# Nanobody design against a cyanobacterial NTF2 family protein

The target was a nuclear transport factor 2 (NTF2) family protein from Cyanophyceae, possibly a single domain of it.

Target sequence: MPSVSEQQIIDVEERLRLAMLSSDVEALDELISADVIFTSHLGQVVSKQDDLAFHRAGVFKFQTIKPSERKIKFIEGLAIVSVRVQLTGIFGESPFTDDLRYTRIWCRRSSGTWQIVAGHSSAVQEKSFF

Starting nanobody (VHH): DVQLVESGGGLVHPGGSLRLSCAASGRTDRIILMGWFRQAPGKDREFVAAITWSSGKTYYADSVQGRFTISRDNDKNSVYLQMNSLKPEDTAVYYCAAFARKTKKPSFSFYVYWGRGTQVTVSS

Computed backbone of the complex, before any changes:
């Protein structure tokens, strides 16, 4: 049975997914901290403002976002989420298909709402060779 | 491994026009989109316009729609920004950007390359 806090994180993760699918810039702006540090699976730090501008202009068009294998850990005011995300869409006119694992750090604000303050993604491989 | 060189900035009166150019060199075969961003002193970087390399589909920020036109010349690996009806609010350093795939496989994440910028000043 999810706790109240766990259910809150499930809800904001779903709100994030739907906002990305619909390019809901107002929801994305609320869900993501102005000082977020996010690193892509290519090792580049991603700009919130550039991402929002691309959603607003229609450069990003997500078609599917399918989360699975979600793990949530709470540490005093923070929630650490690890989630596998299979996603498809178009960047400009270039299609993409990816299978990524995101680590997102949600911070509870004094208002009682949650915002993403940090994150990183990595490509998923079904088997590792170590 | 993509170099971008901007040109065409300058000083112009309100209502005037400027044409910016950006030439790309190096590993240009994986570029999928090029565009312009701008940054005024003390402000965040702002998207201006973009154009896809394949079909030339264009995108504009609301603030420049109808006044600015982005175009490309694939033979010269170049993009252009025609800026008409310029306003004092358009004063900024304009940066050319190129978005390129790491590999030829479709992927959400792209490398971003930036030029050094060119100054545009709109004043009386």
């Amino acid at each position: 049975m999810p706790s109240v806090s766990e259910q809150q994180i499930i809800d904001v993760e779903e709100r994030l997914r739907l906002a990305m699918l619909s390019s809901d810039v107002e929801a994305l702006d609320e869900l993501i901290s102005a000082d977020v540090i996010f690193t892509s699976h290519l090792g580049q730090v991603v700009s919130k403002q550039d991402d929002l501008a691309f959603h607003r202009a229609g450069v990003f068009k997500f078609q599917t976002i399918k989360p699975s294998e979600r793990k949530i850990k709470f540490i005093e005011g923070l929630a650490i989420v690890s989630v596998r995300v299979q996603l498809t869409g178009i960047f400009g006119e270039s299609p993409f298909t990816d299978d990524l694992r995101y680590t997102r750090i949600w911070c509870r604000r004094s208002s009682g709402t949650w915002q993403i303050v940090a994150g990183h993604s990595s490509a998923v491989q079904e088997k590792s060779f170590f | 491994d993509v170099q971008l060189v901007e040109s065409g900035g300058g000083l112009v009166h309100p209502g005037g026009s400027l044409r910016l150019s950006c030439a790309a060199s190096g590993r240009t075969d994986r570029i999928i989109l090029m565009g312009w961003f701008r940054q005024a002193p003390g402000k965040d970087r702002e998207f201006v316009a973009a154009i896809t390399w394949s079909s030339g589909k264009t995108y504009y920020a609301d603030s420049v729609q109808g006044r600015f036109t982005i175009s490309r010349d694939n033979d010269k690996n170049s993009v252009y920004l025609q800026m008409n009806s310029l306003k004092p609010e358009d004063t900024a350093v304009y940066y050319c950007a190129a978005f390129a795939r790491k590999t030829k496989k479709p992927s959400f994440s792209f490398y971003v390359y930036w030029g050094r910028g060119t100054q545009v000043t709109v004043s009386s």

Each chain is numbered sequentially, without an antibody numbering scheme. The target's site combined a helical face carrying D50 and F54, strands bearing F60, F62, L87, F91 and F96, and loops around H41 and E93. Initially, the nanobody's CDR1 lay against target F91, CDR2 met the E93 loop, the framework covered the helix, and CDR3 reached across the strands to H41.

All structures and outcomes here came from prediction, and binding was never measured. Every substitution was in the nanobody, and each design was built on and compared with the working design, the best so far.

## 1. S55Y/R101H

S55Y/R101H was predicted to destabilize the complex greatly. In CDR2, tyrosine 55 kept a backbone hydrogen bond to target E93 but lost serine's side-chain bond, and neighboring S54 also let go of E93. In CDR3, histidine 101 fell short of the target P95 backbone, which arginine had bonded. Either polar loss could have been responsible, and the starting sequence remained the working design.

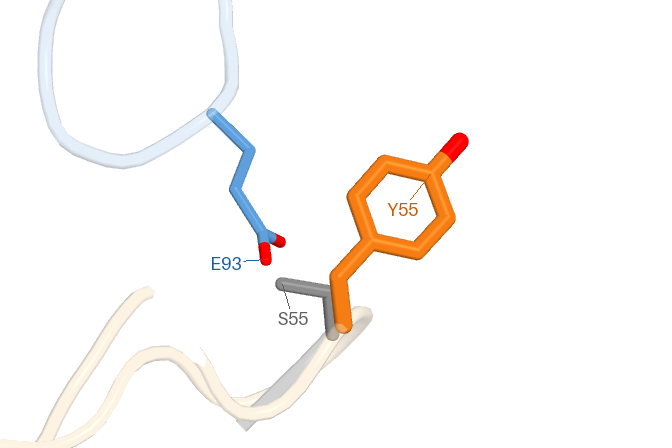
S55Y beside target E93, with the old side chain in gray, the new in orange and the target in blue. The close-ups each come from a single predicted structure, whose polar contacts are dashed; the discussion ignores those that don't recur across predictions.

## 2. F99M/S107T

A large destabilization was predicted for F99M/S107T, both in CDR3. Methionine 99 still touched target F54 and F91, though a flexible chain may fit between aromatic rings less well than phenylalanine. Threonine 107 gave up serine's hydrogen bonds to target H41 and D98. Their effects could not be separated, and neither was kept.

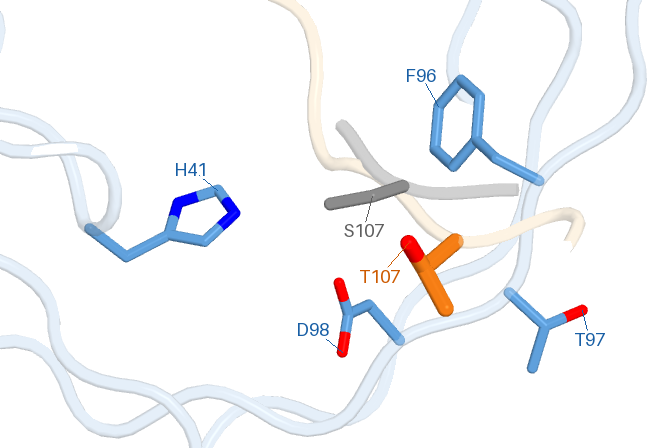
S107T with target H41, F96, T97 and D98.

## 3. F99Y/F108Y

F99Y/F108Y was predicted to stabilize the complex and became the working design. Tyrosine 99 stayed against target F54 and F91. Tyrosine 108 kept its place among target F60, F62, L87 and F96 and its backbone bond to D98, and now also packed against D98. Preserving both rings while extending the fit at 108 plausibly helped, although neither hydroxyl showed a new hydrogen bond.

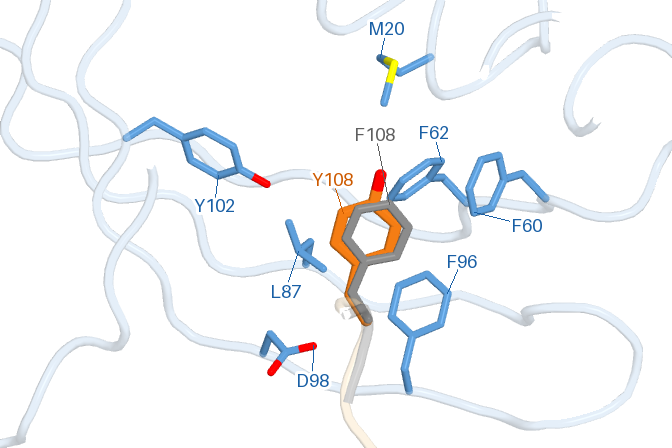
F108Y among target F60, F62, L87, F96 and D98.

## 4. I32V/Y59T/S109T

I32V/Y59T/S109T was predicted to be very harmful and was dropped. Valine 32 in CDR1 still reached target F91. In CDR2, tyrosine 59 had covered target A57, G58 and V59, whereas threonine met only A57. Threonine 109 lost the hydrogen bond to target H41 and the contact with L42. Reduced coverage and the missing bond were both likely costs.

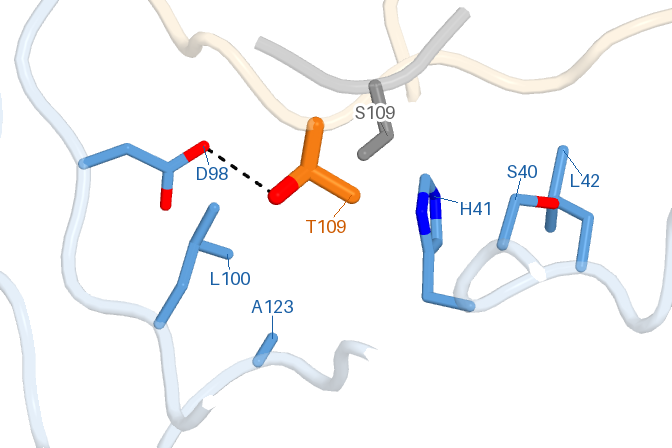
S109T near target S40, H41 and L42.

## 5. S55D/S107Y

The prediction for S55D/S107Y was a less stable complex, so it was set aside. Aspartate 55 placed a negative charge near target E93, and the bonds to that glutamate from nanobody positions 52, 54 and 55 disappeared, suggesting repulsion. Tyrosine 107 lost serine's bond to target D98 and only grazed the strand despite its size.

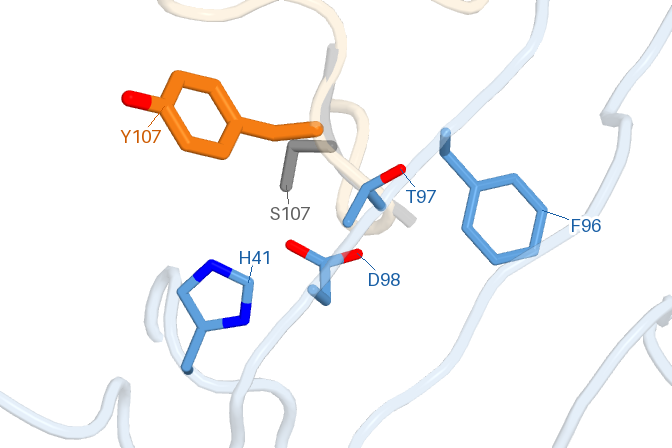
S107Y near target H41, F96, T97 and D98.

## 6. T52Y/Y111L

T52Y/Y111L was predicted to destabilize the complex severely and was not retained. Tyrosine 52 spread over target G92, E93 and S94, but both it and nanobody S54 lacked the earlier bonds to E93. The ring may have crowded this loop. Leucine 111 in CDR3 still lay against target L42 and Q44, without tyrosine's bond to the L42 backbone.

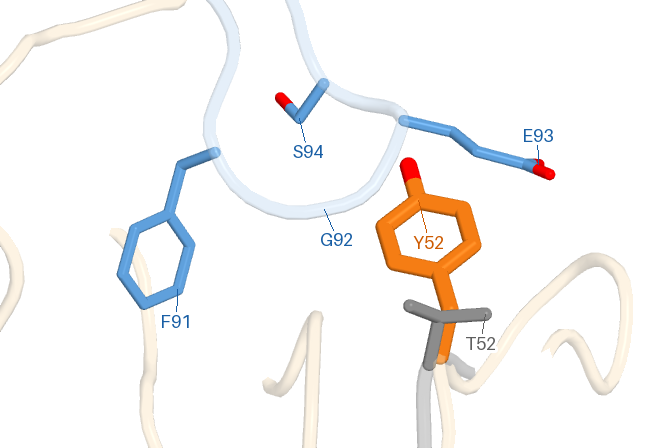
T52Y beside target F91, G92, E93 and S94.

## 7. S109D/Y111D/V112D

Together, S109D/Y111D/V112D were predicted to be harmful. Aspartate 109 preserved serine's contacts with target H41 and L42. Aspartate 111 bonded to target Q44 but abandoned L42, and aspartate 112 lost valine's backbone bond to Q44. Charge in place of the hydrophobic cover over L42 seemed a poor exchange, and the working design stood.

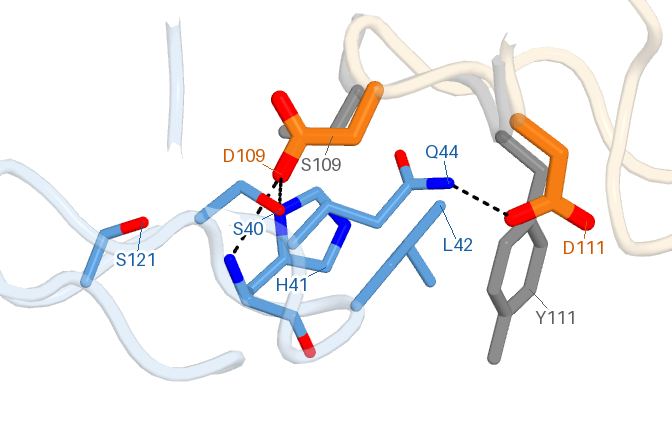
S109D and Y111D with target H41, L42, Q44 and S121.

## 8. I32V/Y108M/V112D

I32V/Y108M/V112D was predicted to be strongly destabilizing and was discarded. Valine 32 only brushed target F91. Methionine 108 held target F62 and F96 but no longer met F60 or L87, while aspartate 112 replaced a backbone bond to target Q44 with a side-chain one. Nanobody R101 and S109 also lost hydrogen bonds, suggesting a wider shift of CDR3.

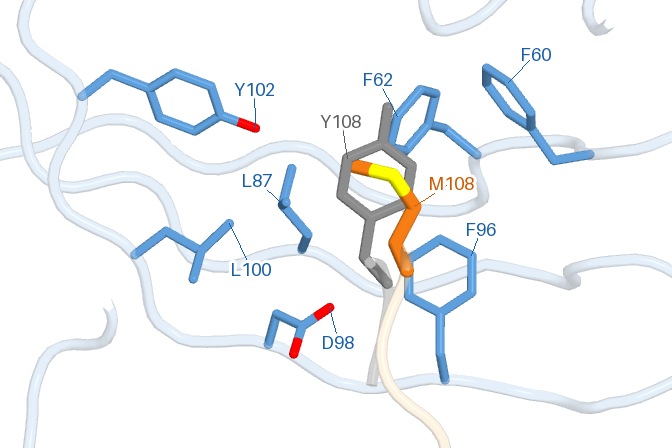
Y108M among target F60, F62, L87 and F96.

## 9. S107T/S109D/F110L

S107T/S109D/F110L was predicted to be helpful and was carried forward as the working design. Aspartate 109 added to serine's contacts, touching target S40 and bonding to S121 and the H41 backbone as well as the H41 side chain. Threonine 107 lost the bond to target D98, but neighboring P106 paired with the target T97 backbone. Leucine 110 replaced phenylalanine against target F91.

The carboxylate's richer network was a plausible source of the gain. However, S107T and S109D had each appeared in an unfavorable design, so the accompanying substitutions evidently mattered.

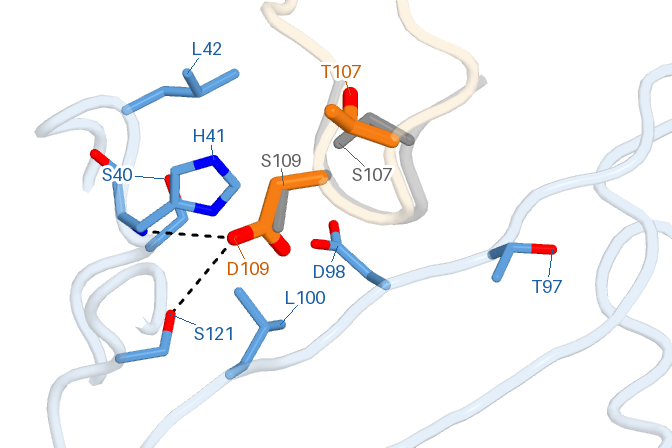
S109D and S107T with target S40, H41, T97, D98 and S121.

## 10. S55R/Y99P

S55R/Y99P was predicted to destabilize the complex and was left behind. Arginine 55 formed no salt bridge with target E93, bonding only through its backbone where serine had used its hydroxyl. Proline 99 still touched target F54 and F91, but offered less surface than tyrosine and may have constrained CDR3. Framework F47 also lost contact with target F54.

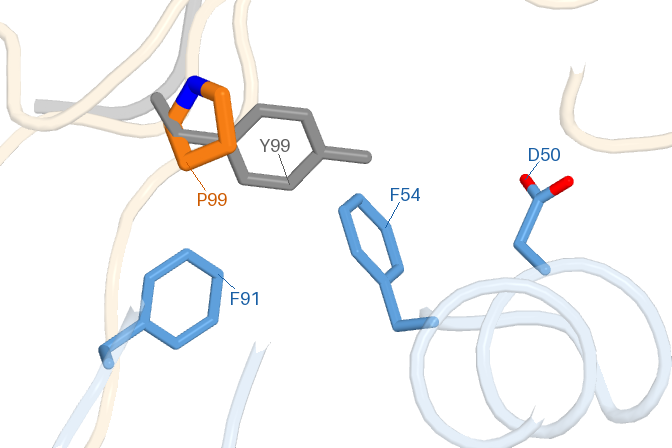
Y99P near target D50, F54 and F91.

## 11. T52G/Y99F

T52G/Y99F was predicted to be harmless but no improvement, leaving the working design unchanged. Phenylalanine 99 met target F54 and F91 as tyrosine had, suggesting that the hydroxyl was dispensable. Glycine 52 lost threonine's bond to target E93, as did nanobody S54 and S55. New packing by nanobody S55 and Y59 may have compensated, so those bonds did not appear essential.

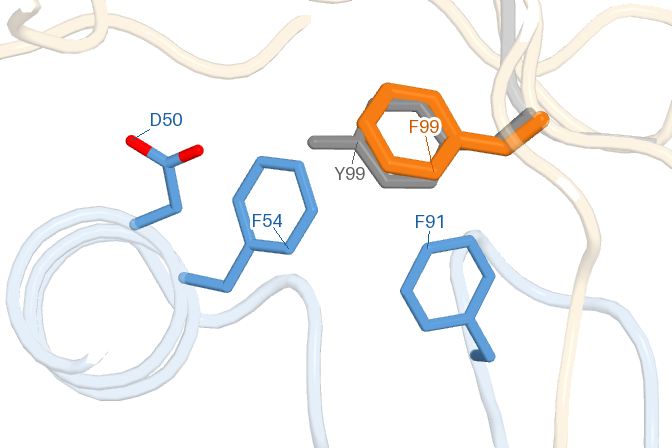
Y99F beside target D50, F54 and F91.

## 12. S55T/Y59H/D109E

Essentially no change in stability was predicted for S55T/Y59H/D109E, which was not adopted. Threonine 55 rested against target E93 instead of bonding to it. Histidine 59 traded some of tyrosine's packing for a bond to the target A57 backbone. Glutamate 109 reproduced aspartate's bonds to target H41 and S121, suggesting room for either acid.

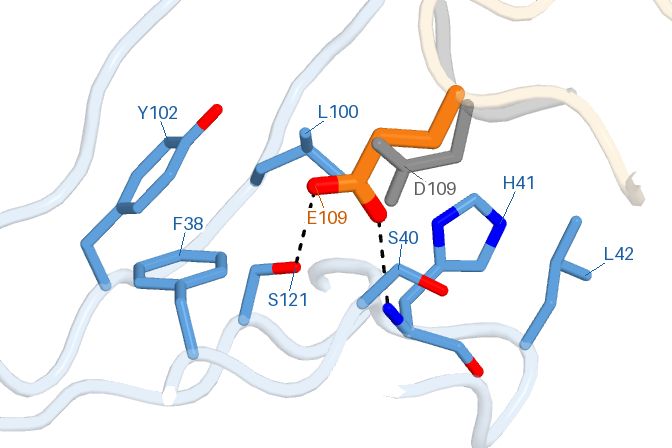
D109E with target S40, H41, L100 and S121.

## 13. I32V/T52S/Y108M

I32V/T52S/Y108M was predicted to be neutral, and the working design stayed. Valine 32 drew back from target F91 and S94, and serine 52 bonded to the target G92 backbone instead of E93. Unlike in design 8, methionine 108 reached target F60, F62, L87 and F96, so a flexible hydrophobic chain could apparently fill this pocket in the right setting.

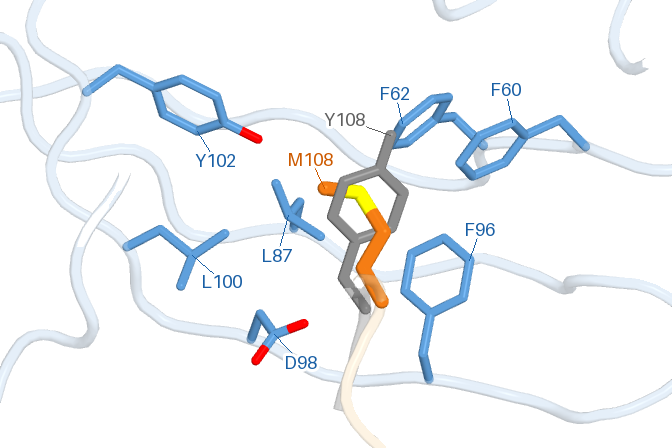
Y108M within target F60, F62, L87 and F96.

## 14. I32H/Y59L/V112S

I32H/Y59L/V112S was predicted to be highly harmful and was rejected. Histidine 32 bonded to target S94 but left F91, which isoleucine had covered. Leucine 59 retained target V59 while losing A57 and G58. Serine 112 added a bond to target Q44. The new polar contacts apparently could not offset the lost packing and nanobody D109's lost bond to the target H41 backbone.

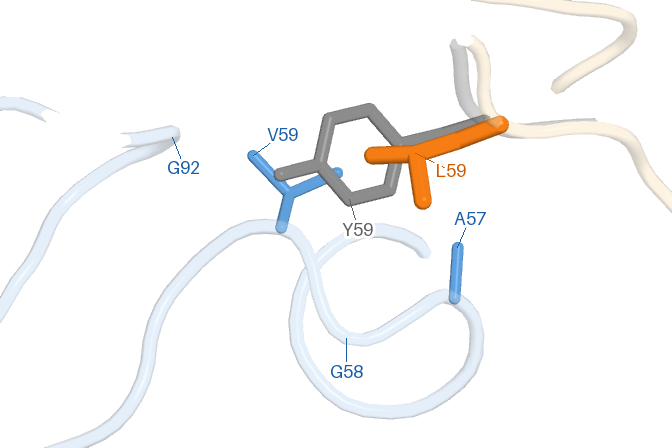
Y59L near target A57, G58, V59 and G92.

## 15. L33Q/Y111D

L33Q/Y111D was predicted to be deeply destabilizing and was abandoned. Leucine 33 in CDR1 had lain against target F91, and tyrosine 111 against target L42 and Q44. The variant could not be placed reliably, so its contacts were unknown. Making both hydrophobic contact points polar was a reasonable, unconfirmed explanation.

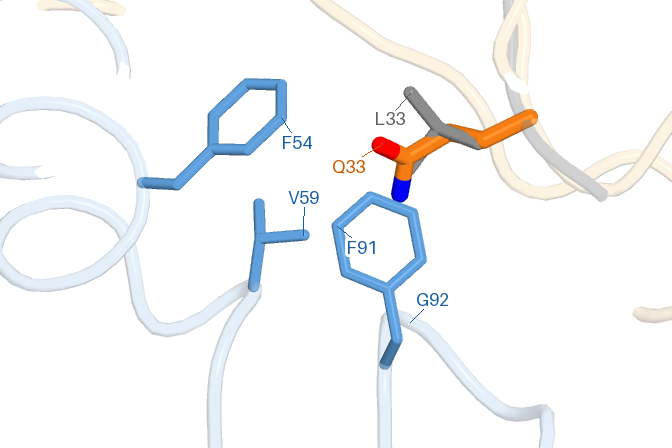
L33Q, overlaid on the earlier design's pose, with target F54, V59, F91 and G92.

## 16. Y108S/D109S/Y111T

A large loss of stability was predicted for Y108S/D109S/Y111T, and none was retained. Serine 108 vacated the target's hydrophobic pocket, serine 109 moved from target H41 and S121 to T97 and D98, and threonine 111 scarcely reached target L42. With these side chains shortened, CDR3 seemed to slip from its seat.

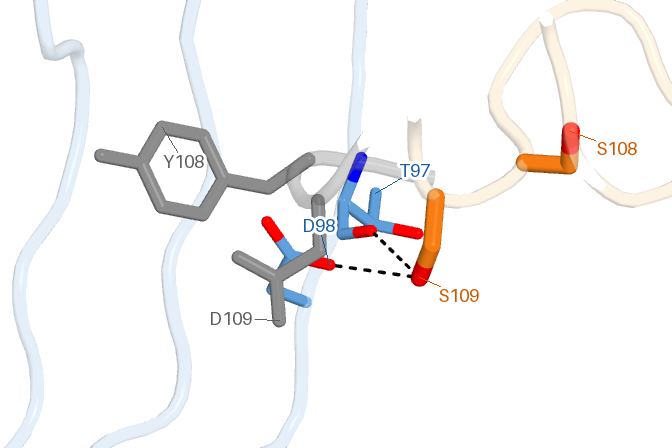
Y108S and D109S with target T97 and D98, the old nanobody overlaid on the new pose.

## 17. Y99W/R101L

Y99W/R101L was predicted to be harmful and was not kept. Tryptophan 99 maintained contact with target F54 and F91. Leucine 101 could not replace arginine's hydrogen bonds to target S94 and the P95 backbone, and made no consistent contact. That loss was the more visible cost, although the larger ring may have contributed.

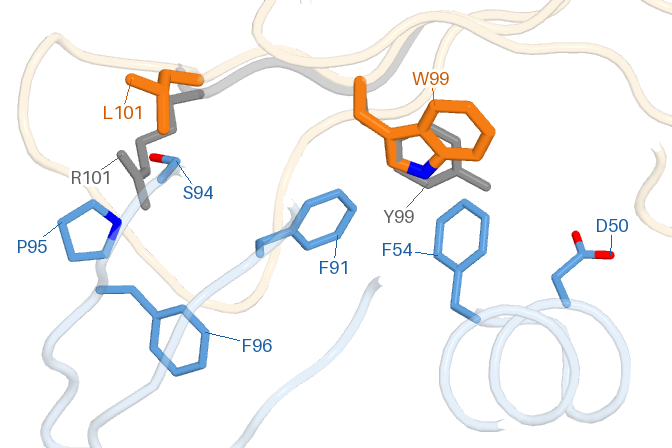
Y99W and R101L with target F54, F91, S94 and P95.

## 18. I32V/T52N/Y111L

I32V/T52N/Y111L was predicted to leave stability about the same and was not adopted. Valine 32 kept target F91 but lost S94. Asparagine 52 exchanged the bond to target E93 for bonds to S94 and the G92 backbone. Leucine 111 covered target L42 and Q44 as tyrosine had, which made T52Y the likelier culprit in design 6.

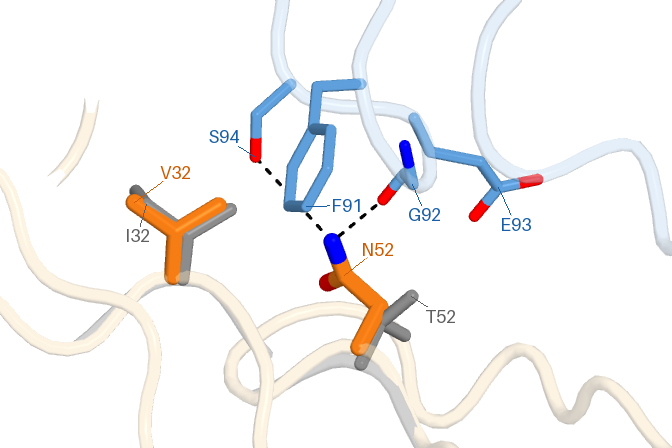
T52N and I32V with target F91, G92, E93 and S94.

## What the predictions favor

Design 9 was the best overall, carrying F99Y/S107T/F108Y/S109D/F110L. Its interface was modelled confidently, and its complex was predicted to be far more stable than the starting one.

Final nanobody: DVQLVESGGGLVHPGGSLRLSCAASGRTDRIILMGWFRQAPGKDREFVAAITWSSGKTYYADSVQGRFTISRDNDKNSVYLQMNSLKPEDTAVYYCAAYARKTKKPTYDLYVYWGRGTQVTVSS

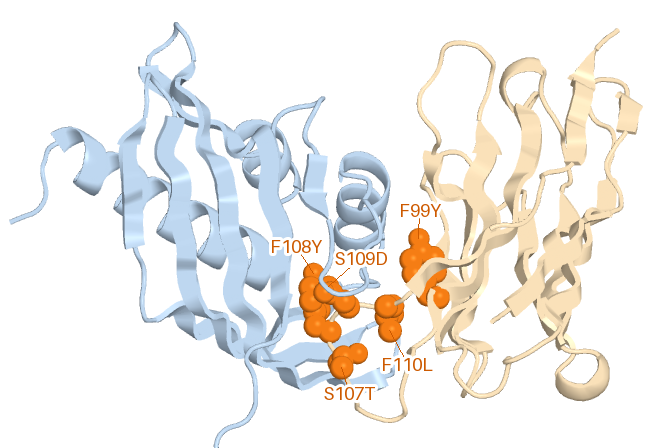
The final complex, with the target in pale blue, the nanobody in pale orange and the substituted side chains as orange spheres.

Because substitutions always came in groups, individual preferences remain inferences. In CDR3, the predictions favor a large hydrophobic residue at 108, tyrosine or sometimes methionine, in the pocket of target F60, F62, L87 and F96. They favor aspartate or glutamate at 109 for target H41 and S121, tyrosine or phenylalanine at 99 against target F54 and F91, and arginine at 101 for the target P95 backbone. Tyrosine or leucine at 111 suits target L42.

Elsewhere, they favor hydrophobic residues at 32, 33 and 110 around target F91, small residues at 52 and 55 beside target E93, and tyrosine or histidine at 59. Framework F37 and F47 against target F54, and the salt bridge from R45 to target D50, belonged to both the starting and final interfaces but were never varied.

The predictions argue against bulky or charged replacements at 52 and 55, replacing R101 or V112, shrinking 108 to serine, and trading hydrophobic cover of target F91 or L42 for polar side chains, even when these add a hydrogen bond.